# Side-chain swaps in a minibinder against a Bacteroides DUF1573 protein

The starting design was a three-helix, 63-residue minibinder that laid its second helix against a DUF1573 domain-containing protein from Bacteroides. All structures and outcomes here were computed, and none was confirmed by experiment.

Target, possibly one domain of the protein: MKYIIAILLLFLVSCKDNKREHALNVLQNWNSKELIFPSELYFTINGKDSVDYSVSSQSQYKVVVYVDSVGCTSCKLRLPAWKSFMSQVDSLASNSVQFLFFFFPKNKTEISNILVTDRFKYPVCIDEQDSLNILNHIPTEMMFQTFLLNKKNKVVAIGNPVHNPKIRELYLAIITGKSHSAKVDDKLLTTAVLSTSQLNMGIFDWKQEQLVEFSFTNSGDNPFVVEEIYTSCGCTTVEYSKEPIQPSGNLKVKVKYKAERPEHFNKTITVYCNAEDSPFHLKISGTAK

Starting binder: QNALDQFIKYLRRRGDDFDLDEDDFMVIIQVLQLFLAENGKTLDDPLNDDDLDEVFRFFKRVR

In silico complex, binder last:
């Protein structure tokens, strides 16, 4: 037992060191690298209607979203979350950021159906030849497939802002040119107390959906409103009231987790609200076996 | 390289290094890259305590 525990501890340390070194290598290789766009680009609405849209030479920043053909398409697209992020960027940095969506389809019809269902009316490139990836050798890990570019198309940040709220804040800090805060200017603030920031779901059958709750108490003098909740994967869904919560009132955030396979997980849920400590980071963990 | 190790040790001294996941390391590395670029430094330059405090303030904002 002691030697098995010691061997397991050495293995866990080794795995963390490999992941850190891999992330460092990817980020060093891509930092300030120029992303090359295909010479012919066709953008459409709903995957069908051609639109006059091109890579801007005037935008201060570009967000390039590459989605490959592997895995769950609907889980990876997260189109409502992209609409929300694009709206936030528009509010903070009007006309300075262009969004460029490149989808390498497993099934073009599936992508078109998702675009219609989610009412995503923004131009997208359904890149059937995978030309963006062929030109750039984009990493295979989804966490490395979204890029923030400067005006010269050089990478200034990597990561998916709709899957990782910390990357979202990094993008916003770069885009606004601020290390501190502009996102909460001019809104009416309150304070909120979170009952716990972490919940462990324990060990459970991966085929069974799990439910946990987080609780916020409005400890301030103004109504408390949850503006948006972001999750790190489609395996996590949240339910909460969008009604303002009066001072001393309580809001429950119900979190449902459904594993796609046996796994150990640690996921972050980010709650954007009108509280001084926003955003709040909730963590769920467990072992689905 | 050395700057990353210095910042991780800095976080440990503050008690802020537990439960770091892959997403946290991705953010830490990029916050550090932005600081280094803004201050004319590289990963090979030593970071002093003022540098580490400045990187930490940025990291705390985006974390």
């Amino acid at each position: 037992m002691k030697y098995i525990i010691a061997i397991l501890l050495l293995f866990l340390v080794s795995c963390k060191d490999n992941k850190r070194e891999h992330a460092l290598n990817v980020l060093q290789n891509w930092n300030s690298k120029e992303l090359i766009f295909p010479s012919e680009l066709y953008f459409t609405i709903n995957g069908k209607d051609s639109v006059d849209y091109s890579v801007s030479s005037q935008s201060q920043y570009k967000v390039v979203v590459y989605v490959d053909s592997v895995g769950c398409t609907s889980c990876k697209l997260r189109l409502p979350a992209w609409k929300s992020f694009m709206s936030q960027v528009d509010s903070l940095a009007s006309n300075s950021v262009q969004f460029l969506f490149f989808f390498f389809p497993k099934n073009k019809t599936e992508i078109s159906n998702i675009l219609v269902t989610d009412r995503f009316k923004y131009p997208v490139c359904i890149d059937e030849q995978d030309s963006l990836n062929i030109l750039n050798h984009i990493p295979t890990e989804m966490m490395f497939q979204t890029f923030l570019l400067n005006k010269k198309n050089k990478v200034v940040a990597i990561g998916n802002p709709v899957h990782n709220p910390k990357i979202r804040e990094l993008y916003l800090a770069i885009i606004t040119g601020k290390s501190h805060s502009a996102k909460v200017d001019d809104k009416l603030l309150t304070t909120a107390v979170l009952s716990t920031s972490q919940l462990n779901m324990g060990i459970f059958d991966w085929k069974q959906e799990q439910l946990v709750e987080f609780s916020f108490t409005n400890s301030g003098d103004n109504p408390f409103v949850v503006e948006e909740i972001y999750t790190s994967c489609g395996c996590t869904t949240v339910e909460y009231s969008k009604e303002p919560i009066q001072p001393s009132g309580n809001l429950k955030v119900k979190v449902k987790y459904k594993a796609e396979r046996p796994e150990h997980f640690n996921k972050t849920i980010t709650v954007y609200c009108n509280a001084e400590d926003s955003p709040f980071h909730l963590k769920i963990s467990g072992t689905a076996k | 390289q050395n700057a990353l190790d210095q910042f991780i040790k800095y976080l440990r001294r503050r008690g802020d290094d537990f439960d770091l996941d892959e997403d946290d390391f991705m953010v830490i590395i990029q916050v550090l890259q932005l600081f280094l670029a803004e201050n004319g430094k590289t990963l090979d330059d030593p970071l002093n305590d003022d540098d580490l405090d400045e990187v930490f303030r940025f990291f705390k904002r985006v974390r």

On helix 2, the binder's M26, V27, I29 and L34 covered a largely hydrophobic surface. Its Q30 lay against target L27, I158 and L170 and hydrogen-bonded to the I158 backbone, while its E22 and D24 formed salt bridges with target K19 and K166, respectively. Helix 3 added F58 against target A173 and V62 against target E169 and L170.

Each mutant was made from, and compared with, the best design so far, called the template. Residues below are the binder's unless assigned to the target.

## 1. L43Q

L43Q was predicted to leave binding unchanged. The loop leucine had rested against target Q28, which glutamine only grazed, suggesting that this contact mattered little.

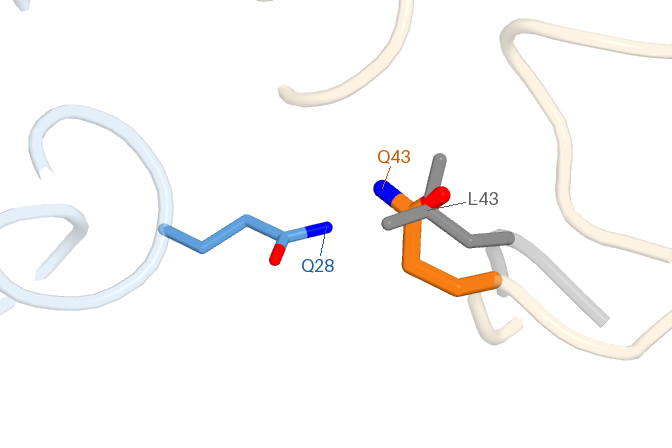
L43Q beside target Q28, with the old side chain gray, the new one orange and the target blue. Dashes in these pictures mark polar contacts in a single prediction; the discussion ignores those that don't recur across predictions.

## 2. Q30V/R63E

Q30V/R63E was predicted to impair binding severely. The mutant could not be placed reliably, so its contacts were unknown. Valine cannot reproduce Q30's hydrogen bond to target I158, a plausible cause, but R63 had touched target K166 and H281, and its swap may have contributed.

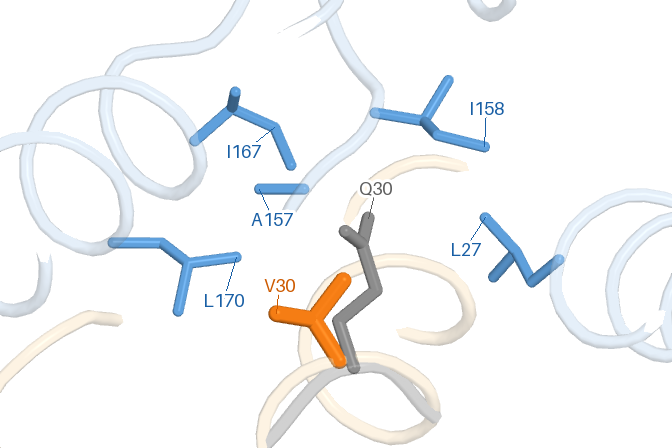
Q30V laid onto the template's pose, among target L27, I158 and L170.

## 3. I8L

I8L was predicted to improve binding, and this mutant became the template. Neither side chain at this helix 1 position touched the target consistently, and E22 stopped packing against target K19, so the contacts did not explain the gain. Leucine generally suits helices better than isoleucine and may have steadied the fold.

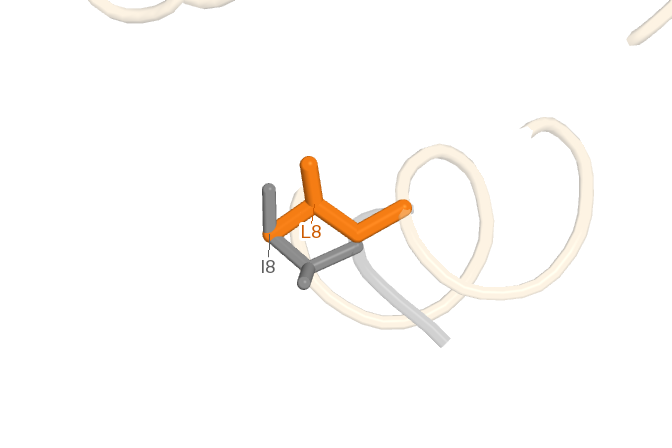
I8L, with no target residue near enough to draw.

## 4. L20I

With L20I, predicted binding stayed about the same. This loop position went from brushing target R20 to hydrogen-bonding with it through the binder's backbone. Losses elsewhere, including E54's hydrogen bond to target H180, may have offset that.

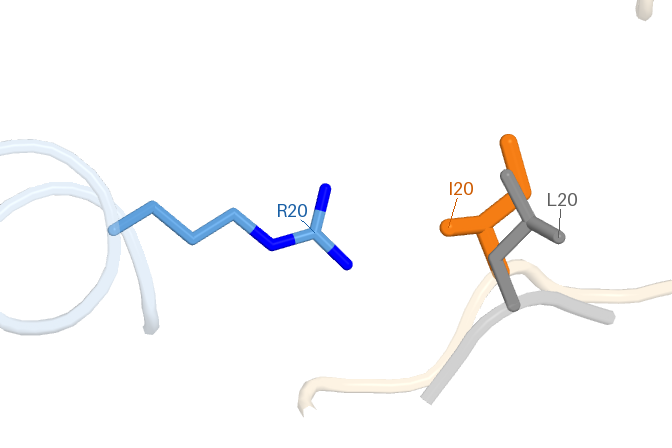
L20I next to target R20.

## 5. Q30I/V62Y

The Q30I/V62Y mutant was predicted to bind far more weakly, and no dependable pose emerged. Isoleucine removed the amide that had bonded to target I158, while tyrosine may have been too bulky for V62's place against target E169 and L170. Either swap could have been responsible.

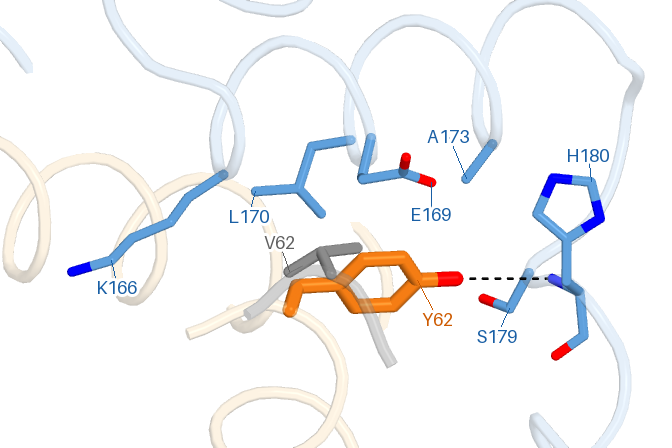
V62Y with nearby target residues, including K166, E169 and L170.

## 6. L4T/I29D

L4T/I29D was expected to hurt binding. Position 4 traded packing against target L24 for a hydrogen bond to target Q28. D29 stayed against target L24 and L27, probably a costly place for a charge, and Q33 lost its bond to the target L27 backbone. Neither swap was tested alone.

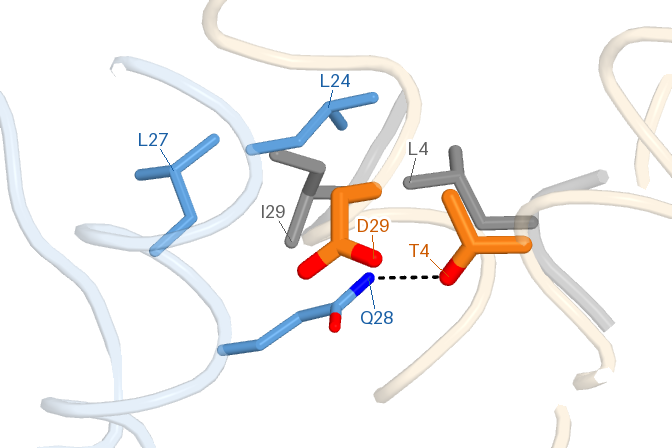
L4T/I29D near target L24, L27 and Q28, with the old binder laid onto the new pose.

## 7. V27S

V27S was predicted to diminish binding sharply. Valine had packed against target K166, whereas serine hardly reached target K166 or I167, and the binder shifted. Lysine has a long hydrocarbon stem beneath its charge, which likely favored a nonpolar neighbor here.

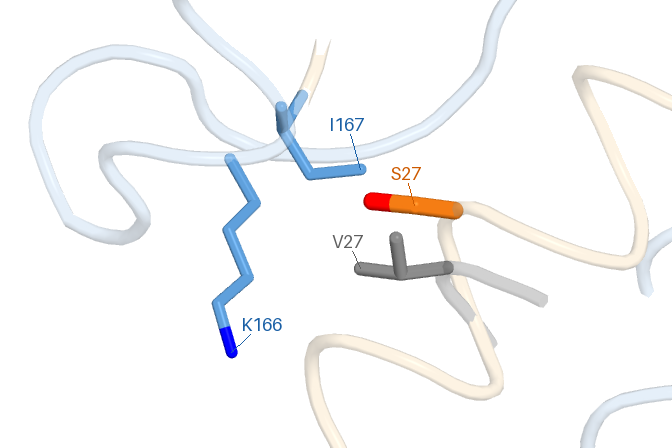
V27S beside target K166 and I167.

## 8. E54N

E54N was expected neither to help nor to hurt. On helix 3, glutamate had hydrogen-bonded to target H180, while the shorter asparagine only skimmed target A182. That bond appeared dispensable.

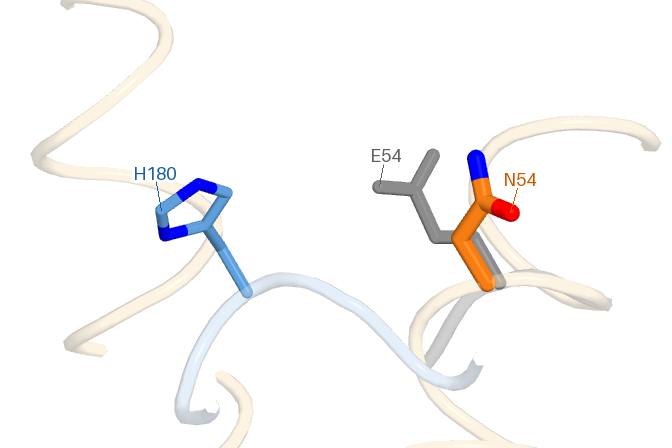
E54N near target H180.

## 9. Q33R

The Q33R mutant was predicted to bind about as well as the template. Arginine hydrogen-bonded to target N31 in place of the target L27 backbone, and the pose moved. D5 gained a salt bridge to target R20 as D24 lost its own to target K166, apparently an even trade.

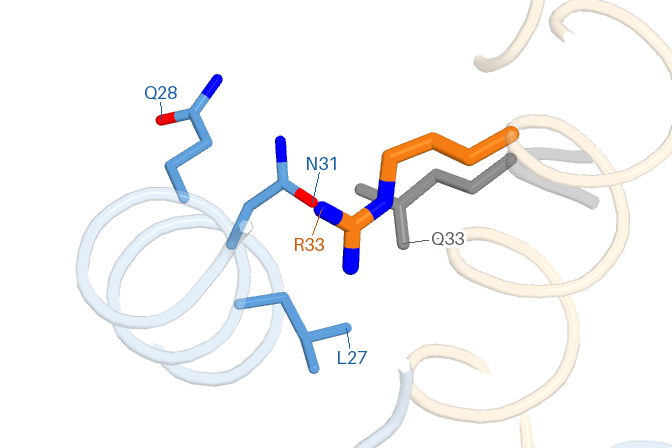
Q33R with target L27, Q28 and N31.

## 10. F58H

With F58H, the binder was predicted to bind worse. Phenylalanine had leaned on target S179 and H180, but histidine kept only the former, and E54's bond to target H180 disappeared. Since E54N had shed that bond harmlessly, the smaller, more polar ring was the likelier cause.

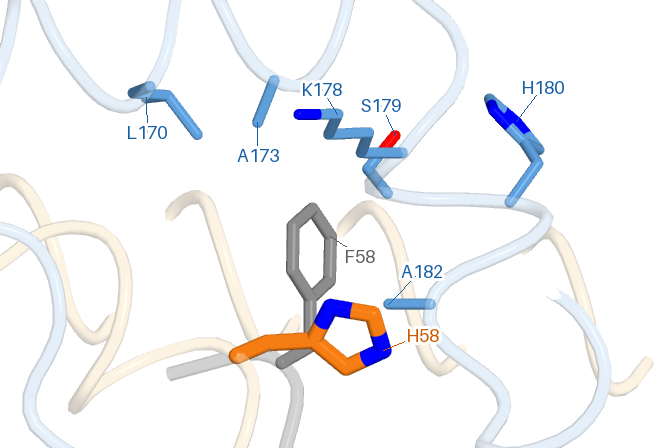
F58H among target residues including L170, S179 and H180.

## 11. L20V/I29V

L20V/I29V made no clear difference to predicted binding. V20 gained packing and a backbone hydrogen bond with target R20, and V29 still reached target L24 and L27. A smaller hydrophobe seemed adequate at position 29, at least in this pairing.

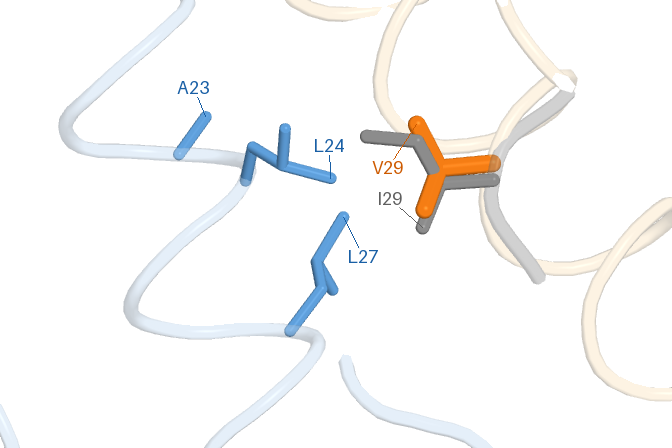
I29V facing target A23, L24 and L27.

## 12. E22A/F25N

Predicted binding held steady with E22A/F25N. Alanine gave up the salt bridge to target K19, while N25 lost phenylalanine's contact with target A23 but hydrogen-bonded to target R20. The pose shifted, bringing L8 against target R20 and I29 against target A23, which may have compensated.

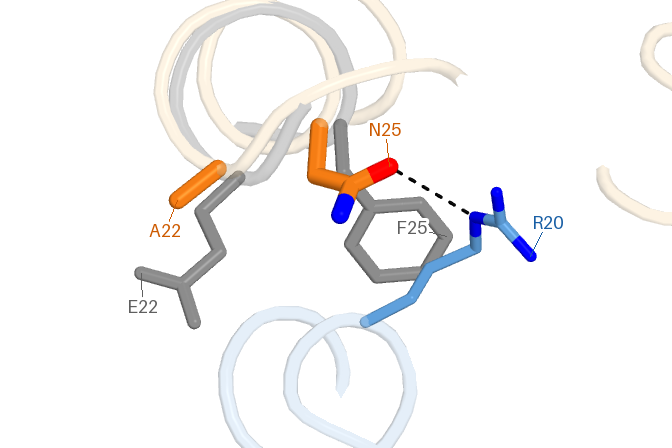
E22A/F25N near target R20, with the old binder laid onto the new pose.

## 13. R63Q

R63Q was expected to have little effect on binding. The template's terminal arginine only brushed target K166 and H281. Glutamine settled against that lysine without a like charge, but with no evident net benefit.

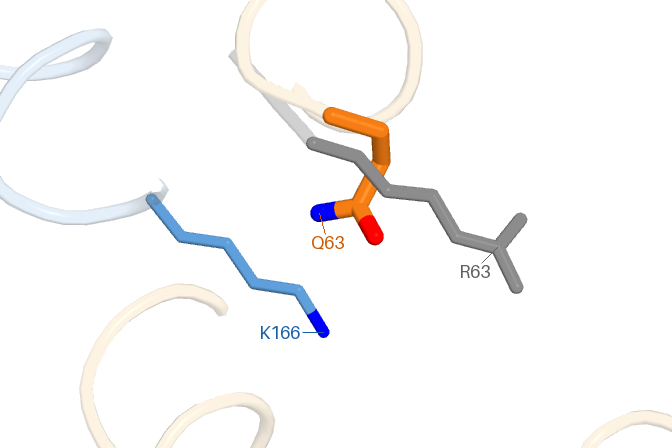
R63Q beside target K166, with the old binder laid onto the new pose.

## 14. V27E/Q33S

V27E/Q33S was predicted to bind far worse, and its placement was too uncertain to assign contacts. V27 had packed against target K166, and Q33 had bonded to the target L27 backbone. Given V27S, losing the hydrophobe was a reasonable suspect, although Q33S could have shared the blame.

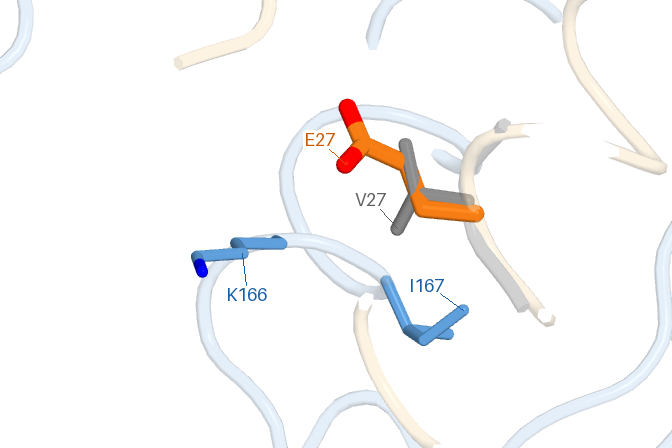
V27E laid onto the template's pose, near target K166 and I167.

## 15. V27L/L34H

V27L/L34H was predicted to boost binding, and both swaps joined I8L in the template. The binder's new L27 kept the contact with target K166 and also reached target L170. H34 stayed against target I174 and added a hydrogen bond to target S179. Elsewhere, F58 gained packing with target L170, while D23 let go of target N164. Fuller packing, the new bond or both could explain the gain.

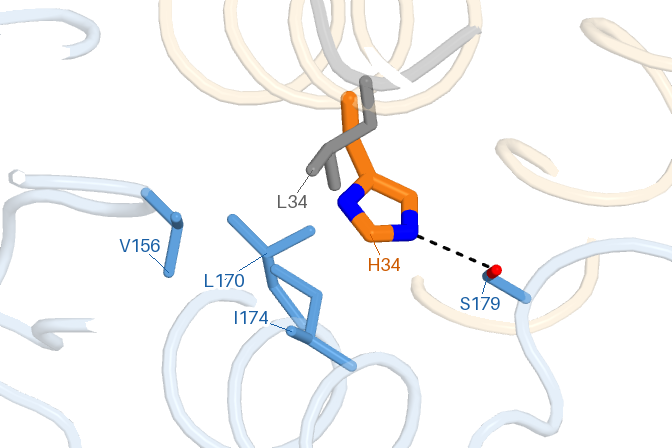
L34H among target V156, L170, I174 and S179.

## 16. E22Q

E22Q left predicted binding essentially level, so the template stood. Glutamine replaced a salt bridge to target R20 with a hydrogen bond to the target K19 backbone, again suggesting that position 22 did not need a charge.

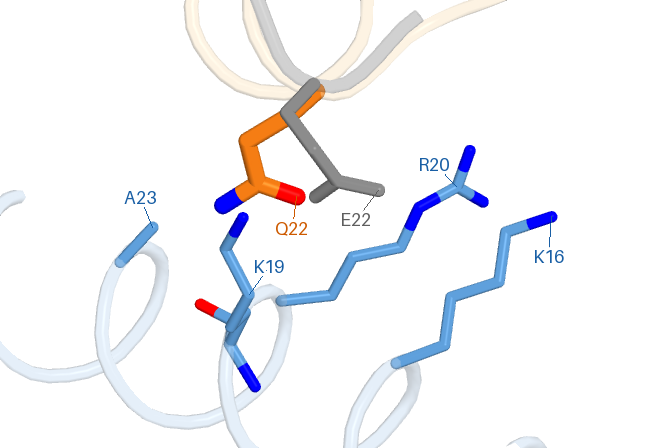
E22Q near target K16, K19, R20 and A23.

## The final design and what this target wants

The best design carried I8L/V27L/L34H. It was predicted to bind far more tightly than the start, with a confidently modelled interface.

Final binder: QNALDQFLKYLRRRGDDFDLDEDDFMLIIQVLQHFLAENGKTLDDPLNDDDLDEVFRFFKRVR

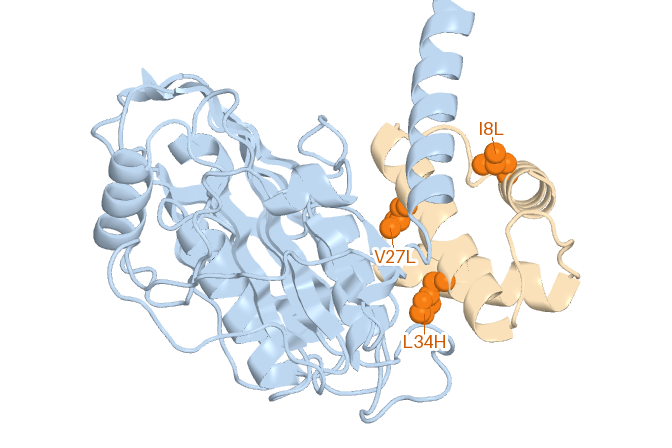
The final complex, with the target pale blue, the binder pale orange and the I8L/V27L/L34H side chains as orange spheres.

The predictions favored an interface built on helix 2, with a hydrophobe at position 27 against target K166 and L170, and isoleucine or valine at 29 against target L24 and L27. Leucine at 27 did best together with histidine at 34, which both packed and hydrogen-bonded. Q30 looked worth keeping for its bond to the target I158 backbone, although it was only replaced in double mutants. M26 packed against target M143 and F144 but was never varied. Beyond helix 2, the predictions preferred phenylalanine to histidine at 58 and leucine to isoleucine at 8.

They argued against serine at 27 and, less certainly because the swaps were paired, against acids at 27 or 29, branched hydrophobes at 30 and tyrosine at 62. Positions 20, 22, 43 and 54 tolerated the swaps tried, so preserving the central nonpolar packing appeared to matter more than any single polar contact at the rim.